Mutations in a minibinder against an HhH-GPD DNA repair protein

The target was an HhH-GPD-type base excision DNA repair protein from Actinomycetes.

Target sequence: MPNLQLTGDPVADALLSDDPFALLTGMLLDQQIPMEVAFAGPKKIADRMGGLDPHEIAGRDPEEFAALFAEKPAVHRFPGSMAGRVQALAAAVVEQYGGDTTALWTAGDPDGAEV

Starting binder: SKSLMIKRIRKLHKILVKIAKLINANGLQGPDDEPYFDDPGAPKGPPPPFDEKSLRKIYKRFIKRVLSQ

Computed backbone of the complex, before any changes:
Amino acid sequence: MPNLQLTGDPVADALLSDDPFALLTGMLLDQQIPMEVAFAGPKKIADRMGGLDPHEIAGRDPEEFAALFAEKPAVHRFPGSMAGRVQALAAAVVEQYGGDTTALWTAGDPDGAEV
Amino acid sequence: SKSLMIKRIRKLHKILVKIAKLINANGLQGPDDEPYFDDPGAPKGPPPPFDEKSLRKIYKRFIKRVLSQ
């Protein structure tokens, strides 16, 4: 399979396959809800914000960001708590990687067999 | 390919654990809330812990799902 098949929505699955921050966000959300629902979350966030940019997420008013999670269909069954965790994730990504999400695939660890 | 995706998921898991440790060291900031889903099967109580042990269980389940595809 060249592409993840996690949500039943090929657009959401492509986002997860192509954007490391999207996949990371889905992995964070995969708590106490079905995996399919959790991994549909990044596309919901992106649709509601007009993108999935960690700089924008980190800078958004916390109450406004949480409200995006609670719009139906909700991103998560715990929309306030999960919105807080996703904002903290975005802030850490900005701080540690300069917000360059392509670095998430390549940063930190040698993959040993790059060549 | 599936092999490349598994490597990517492993890297992201390590990043997620690192970030969870930072968030826990600084305290999670966000409103407590009632569960959004009001269905009979939904677990009651607070969201699950955001720590390395809980994340490893989720990671293993996710890897199994990807390998089964």

All structures and effects on binding were computed from a model's assessment of the interface, and none was measured.

Step 1. With Y36→T adopted, the binder was predicted to bind about as before. Threonine kept this loop position against target P79 and added a backbone-to-backbone hydrogen bond with target R77, which binder P43 stopped touching. The ring seemed dispensable here, but the starting design remained the current lead.

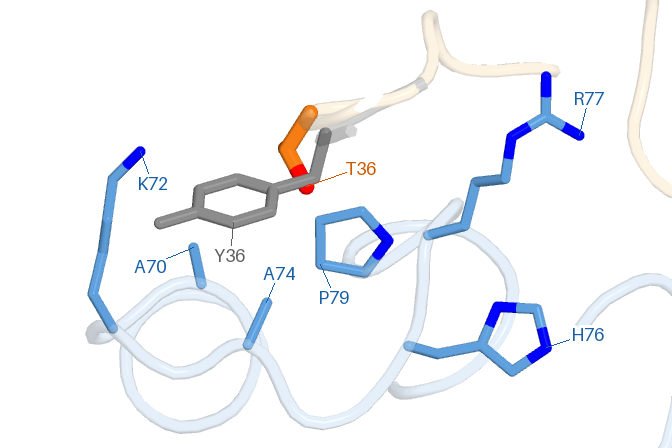
Y36→T near target R77 and P79, with the old side chain gray, the new one orange and target residues blue. Throughout, dashed lines are the polar contacts of just the one model drawn; the text follows the consensus of the predictions, so the two can differ.

Step 2. Should the binder carry F37→Y, the prediction ran, its affinity would hold steady. Tyrosine lay against target R77, as phenylalanine had in this loop, and also reached target A74. Both offer a flat ring to arginine, which may explain their equivalence. The mutation was not kept.

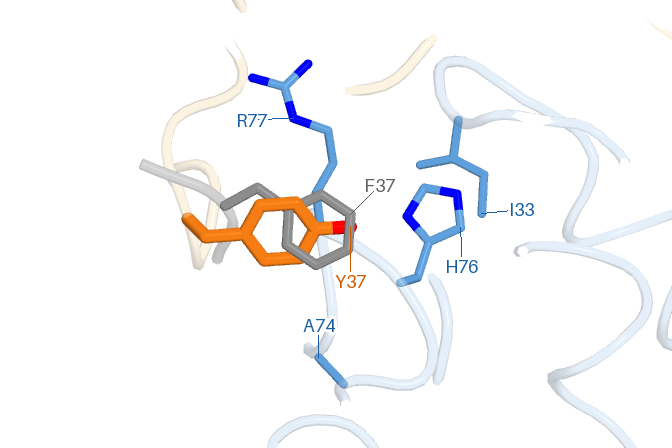
F37→Y near target A74 and R77.

Step 3. K7→R, D33→E and F50→L on the target: a probable improvement. Position 7, in the first helix, made no lasting contact with either side chain. In the loop, the longer E33 kept aspartate's hydrogen bonds to the backbone of target G80 and S81, added another to S81 and met target F78. L50 only grazed target L28 and Q31, whereas phenylalanine had rested on target L28 and R85. No single mutation could be credited, and all three entered the current lead.

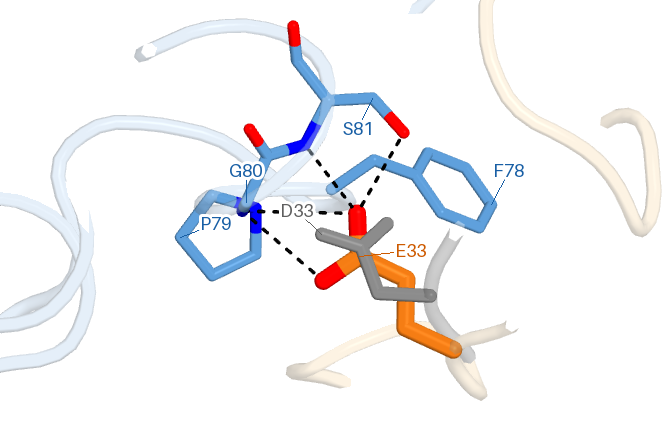
D33→E near target F78, G80 and S81.

Step 4. Judged against the current lead, the variant with R8→E, L28→E and E34→L had a looser predicted hold. In the first helix, R8 had lain against target W105 and formed a salt bridge with target E114; glutamate touched only target M1. In the loop, binder position 28 largely left target R85, while L34 gained target P79 and a backbone hydrogen bond with target R77. Reversing the charge near E114 was a plausible but unisolated cause, and the set was dropped.

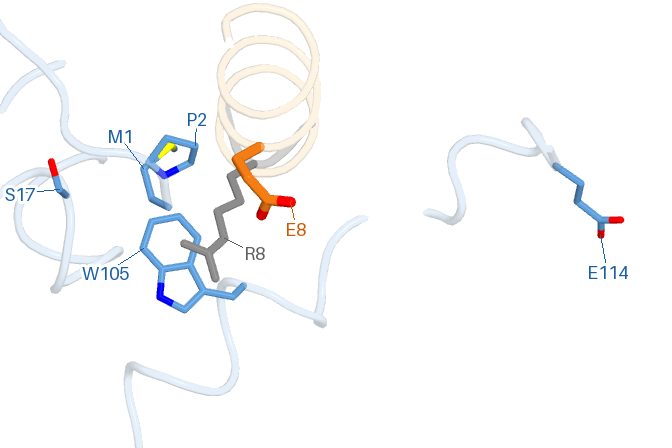
R8→E near target M1, W105 and E114.

Step 5. Once I23→W was introduced, the binder was expected to bind more loosely. Isoleucine in the first helix had fitted against target R85 and L89, whereas tryptophan met target L28, A88 and L89. Along that helix, L12 lost target P20 and W105, and I19 lost target L89, suggesting that the bulky ring shifted the helix in its seat. Isoleucine stayed.

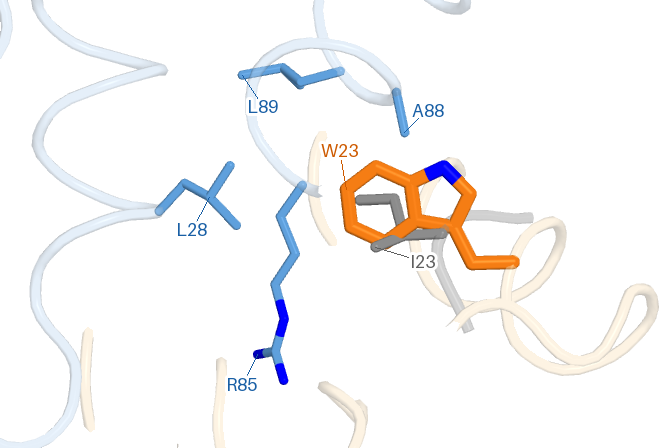
I23→W near target L28, R85, A88 and L89, with the old binder laid onto the new pose.

Step 6. If the binder carried P46→H, its affinity was forecast to change little. The loop proline had rested on target F78 and S81, which histidine merely brushed. Meanwhile binder L16 gained target M27 and L28, perhaps offsetting the loss. The current lead stood.

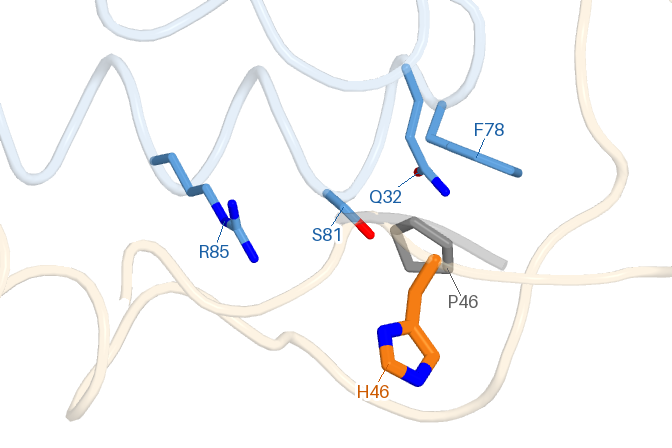
P46→H near target Q32, F78 and S81.

Step 7. E33→M on the target: probably a wash. Methionine gave up glutamate's hydrogen bonds to target G80 and S81 and settled against target A66 and P79. Those bonds therefore appeared replaceable by nonpolar contact, a caution against attributing step 3 to them. Glutamate was retained.

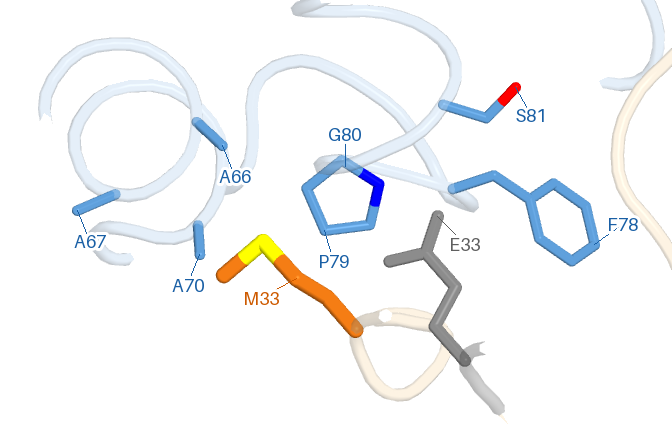
E33→M near target A66, P79, G80 and S81.

Step 8. Beside the current lead, the variant with I15→F, I23→D and Y36→W had a weaker modelled grip. F15 kept target Y97 and L104 and spread onto target L24, L89, A92 and V93. However, D23 made no lasting contact, and W36 kept only target A70, losing A74, P79 and the backbone bond with R77. A charge suits the nonpolar site at L89 poorly, though its share of the loss was unresolved. None was carried forward.

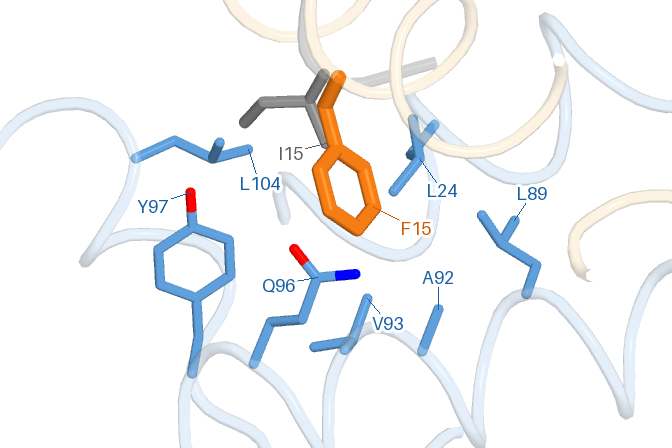
I15→F near target L24, L89, A92, V93, Y97 and L104.

Step 9. With R65→K in place, predicted binding was much the same. Lysine in the second helix still lay against target M35 but lacked arginine's salt bridge with target E36. That ion pair apparently contributed little, as is common where water competes for charges. Arginine stayed.

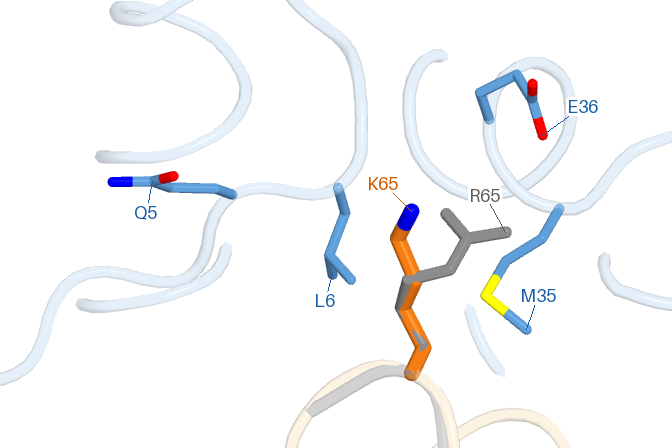
R65→K near target M35 and E36.

Step 10. Were the binder to carry E34→A, its computed affinity would stay about level. The loop glutamate had only skimmed target R77 and F78, so shortening it removed little direct contact. Neighbouring E33 lost target F78 and its bond to the backbone of target G80 without evident cost. The mutation was set aside.

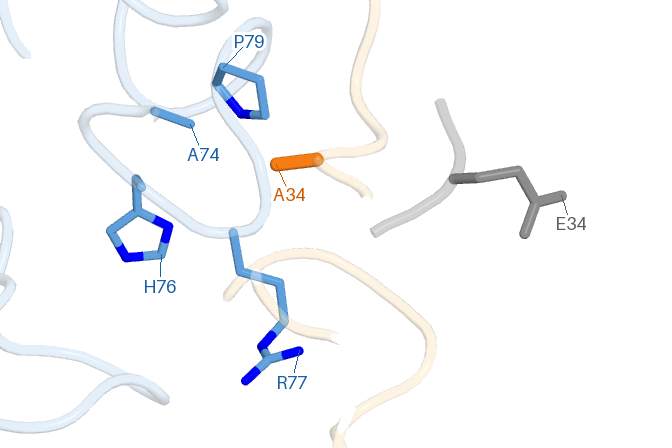
E34→A near target R77, with the old binder laid onto the new pose.

Step 11. K11→N on the target: a likely gain. Lysine in the first helix had lain along target T106 and A107 and hydrogen-bonded to the A107 backbone. Asparagine bonded instead to the backbone of target W105, a residue already engaged by binder R8 and L12. A short amide may have made that bond with less loss of freedom than a flexible lysine. This variant became the current lead.

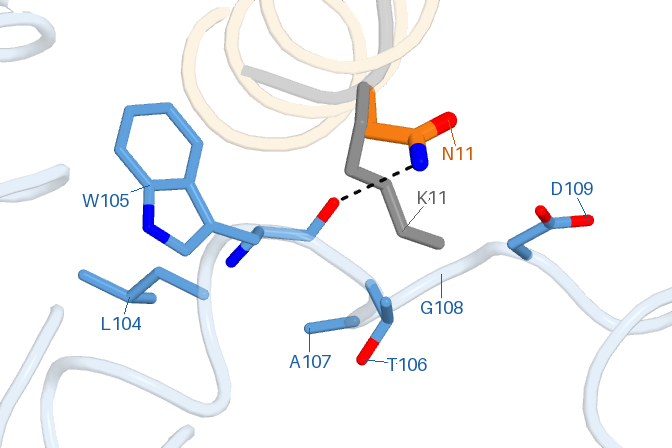
K11→N near target W105, T106 and A107.

Step 12. Compared with the current lead, the variant with A42→Y, P47→F and S54→N had a looser predicted hold. In the loop, Y42 reached target I33 and P34, where alanine had made little contact. P47 had nestled among target Q31, Q32, H76 and M82, with a backbone hydrogen bond to target R85; phenylalanine lost that bond and lay against target F78, S81, M82 and R85. Position 54, in the second helix, stayed clear of the target. The set was discarded.

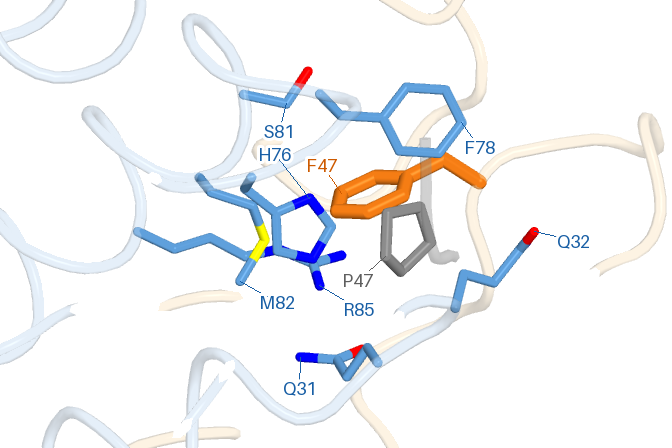
P47→F near target Q31, Q32, H76, F78, M82 and R85.

Step 13. Once P47→F was made alone, the binder was again predicted to bind more loosely, so this mutation could have accounted for step 12. The ring touched a broad patch, including target H76, F78 and M82, but the backbone bond to target R85 vanished, as did that from binder P43 to target R77. Proline, which was retained, probably held the loop in a shape suited to those bonds.

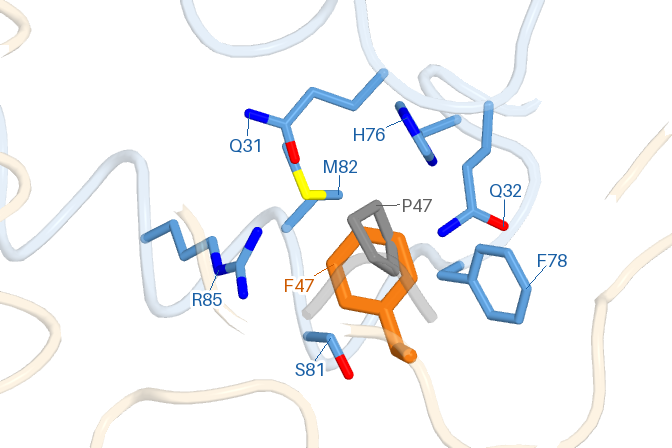
P47→F alone, near target H76, F78, M82 and R85.

Step 14. Should the binder carry F37→M, the model indicated, its affinity would fall. Methionine still touched target R77 but lost target H76 and the backbone hydrogen bond to R77. Binder P43 also lost its bond to that arginine, although binder D39 gained a salt bridge with it. Given the earlier tolerance of tyrosine, an aromatic ring seemed to matter here. Phenylalanine stayed.

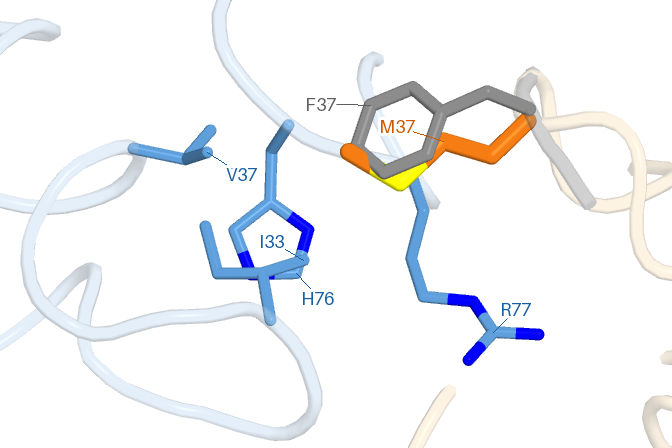
F37→M near target H76 and R77.

Step 15. K14→R, A42→Y and F62→L on the target: probably no net change. R14 in the first helix gained a hydrogen bond to the backbone of target G108, and Y42 in the loop met target Q32, I33 and P34. In the second helix, L62 kept target L6, M27 and F39 while trading target L23 for M35. Either each mutation was tolerated or their effects cancelled, and the current lead was unchanged.

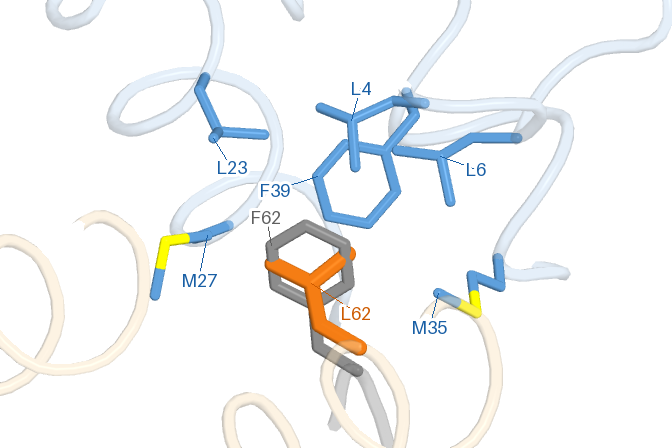
F62→L near target L6, L23, M27, M35 and F39.

Step 16. Against the current lead, the variant with L16→A, I19→V and E34→T had a far looser computed hold. In the first helix, A16 scarcely reached target L24, on which leucine had rested, while V19 still met target L89 and A92. T34, like glutamate, only skimmed target R77 and F78. Shrinking two adjacent hydrophobic side chains plausibly left the helix poorly filled against the target, although the mutations were not separated. All were dropped.

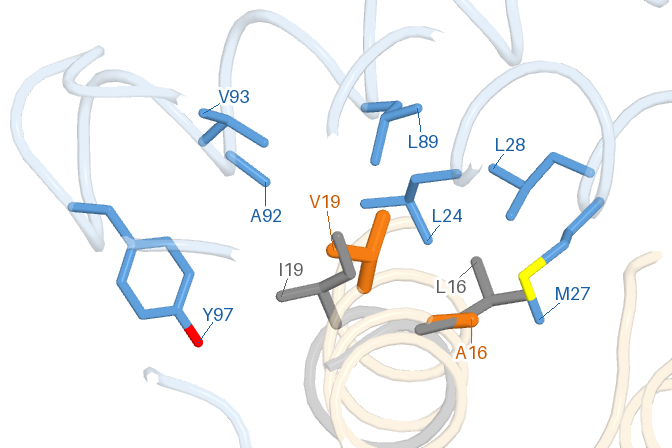
L16→A and I19→V near target L24, L28, L89 and A92.

Step 17. With E34→D adopted, the binder was expected to bind less tightly. Aspartate gained target A74 and P79 and a backbone-to-backbone bond with target R77. Binder E33 exchanged its bonds to the backbone of target G80 and S81 for a salt bridge with R77, and binder P35 left target F78. Since E34→A and E33→M had been neutral, the contacts gave no clear explanation. The mutation was not kept.

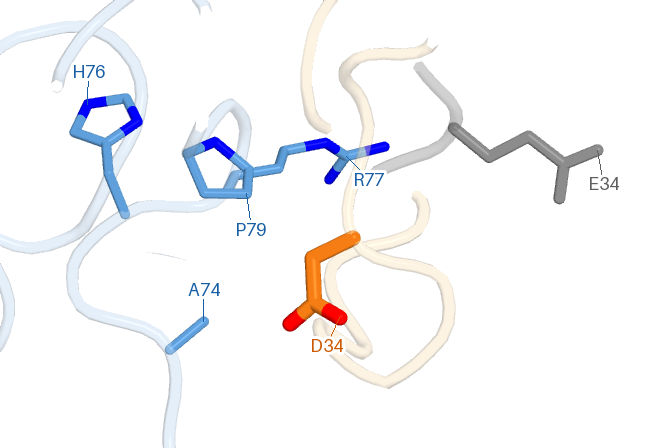
E34→D near target A74, R77 and P79, with the old binder laid onto the new pose.

Step 18. If the binder carried N11→Q, I23→M and P46→D, its affinity was predicted to drop. The longer Q11 lost the bond to the backbone of target W105, and M23 kept target L89 but traded R85 for A88. D46 only brushed target Q32 and F78, while neighbouring P47 left target Q31, Q32 and H76. Any of these might have contributed, and none was retained.

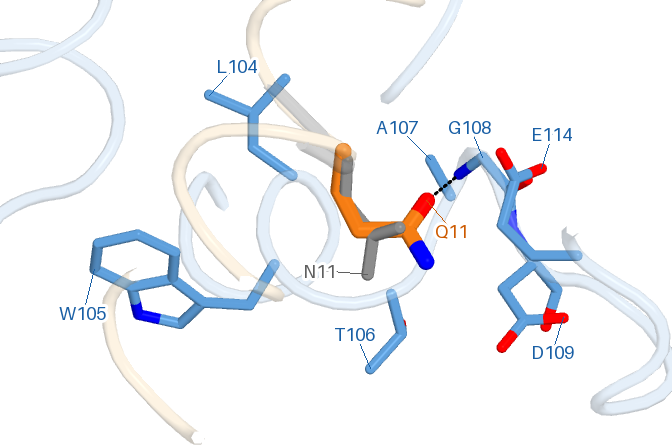
N11→Q near target L104, W105, G108 and D109.

The best design overall came from step 11. It carried K7→R, K11→N, D33→E and F50→L, was predicted to bind better than the start, and had a confidently modelled interface.

Final binder: SKSLMIRRIRNLHKILVKIAKLINANGLQGPDEEPYFDDPGAPKGPPPPLDEKSLRKIYKRFIKRVLSQ

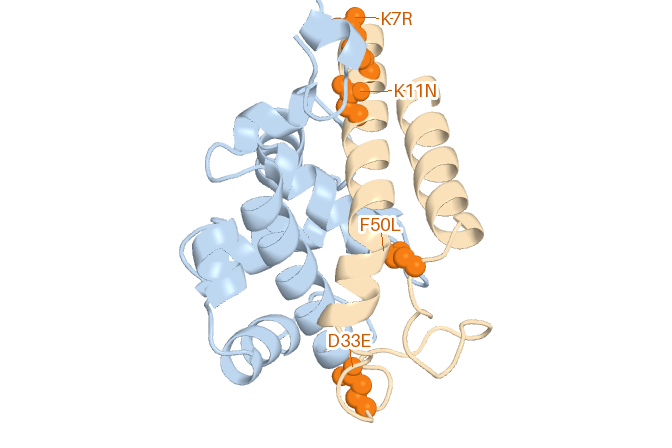
The final complex, with the target pale blue, the binder pale orange and side chains that differ from the start as orange spheres.

The predictions favored a well-filled hydrophobic face on the binder's first helix, with L12, I15, L16, I19 and I23 covering target L23, L24, M27, L89, A92 and L104. Beside it, they favored asparagine at position 11 for the backbone of target W105 and, less certainly, arginine at position 8. The loop fared best with an aromatic ring at position 37 against target R77 and proline at position 47 bonding through its backbone to target R85. On the second helix, hydrophobic position 62 covered target L6, M27 and F39, and R61 paired with target D30, though that pair was never tested. Binder positions 33, 36, 46 and 65 each tolerated a substitution.

The predictions disfavored tryptophan at position 23, aspartate at 34, methionine at 37 and phenylalanine at 47. On the evidence of combined mutations only, they also argued against acidic residues at positions 8 and 23 and against shrinking 16 and 19 together. Throughout, a wider spread of contacts was no guarantee of tighter predicted binding.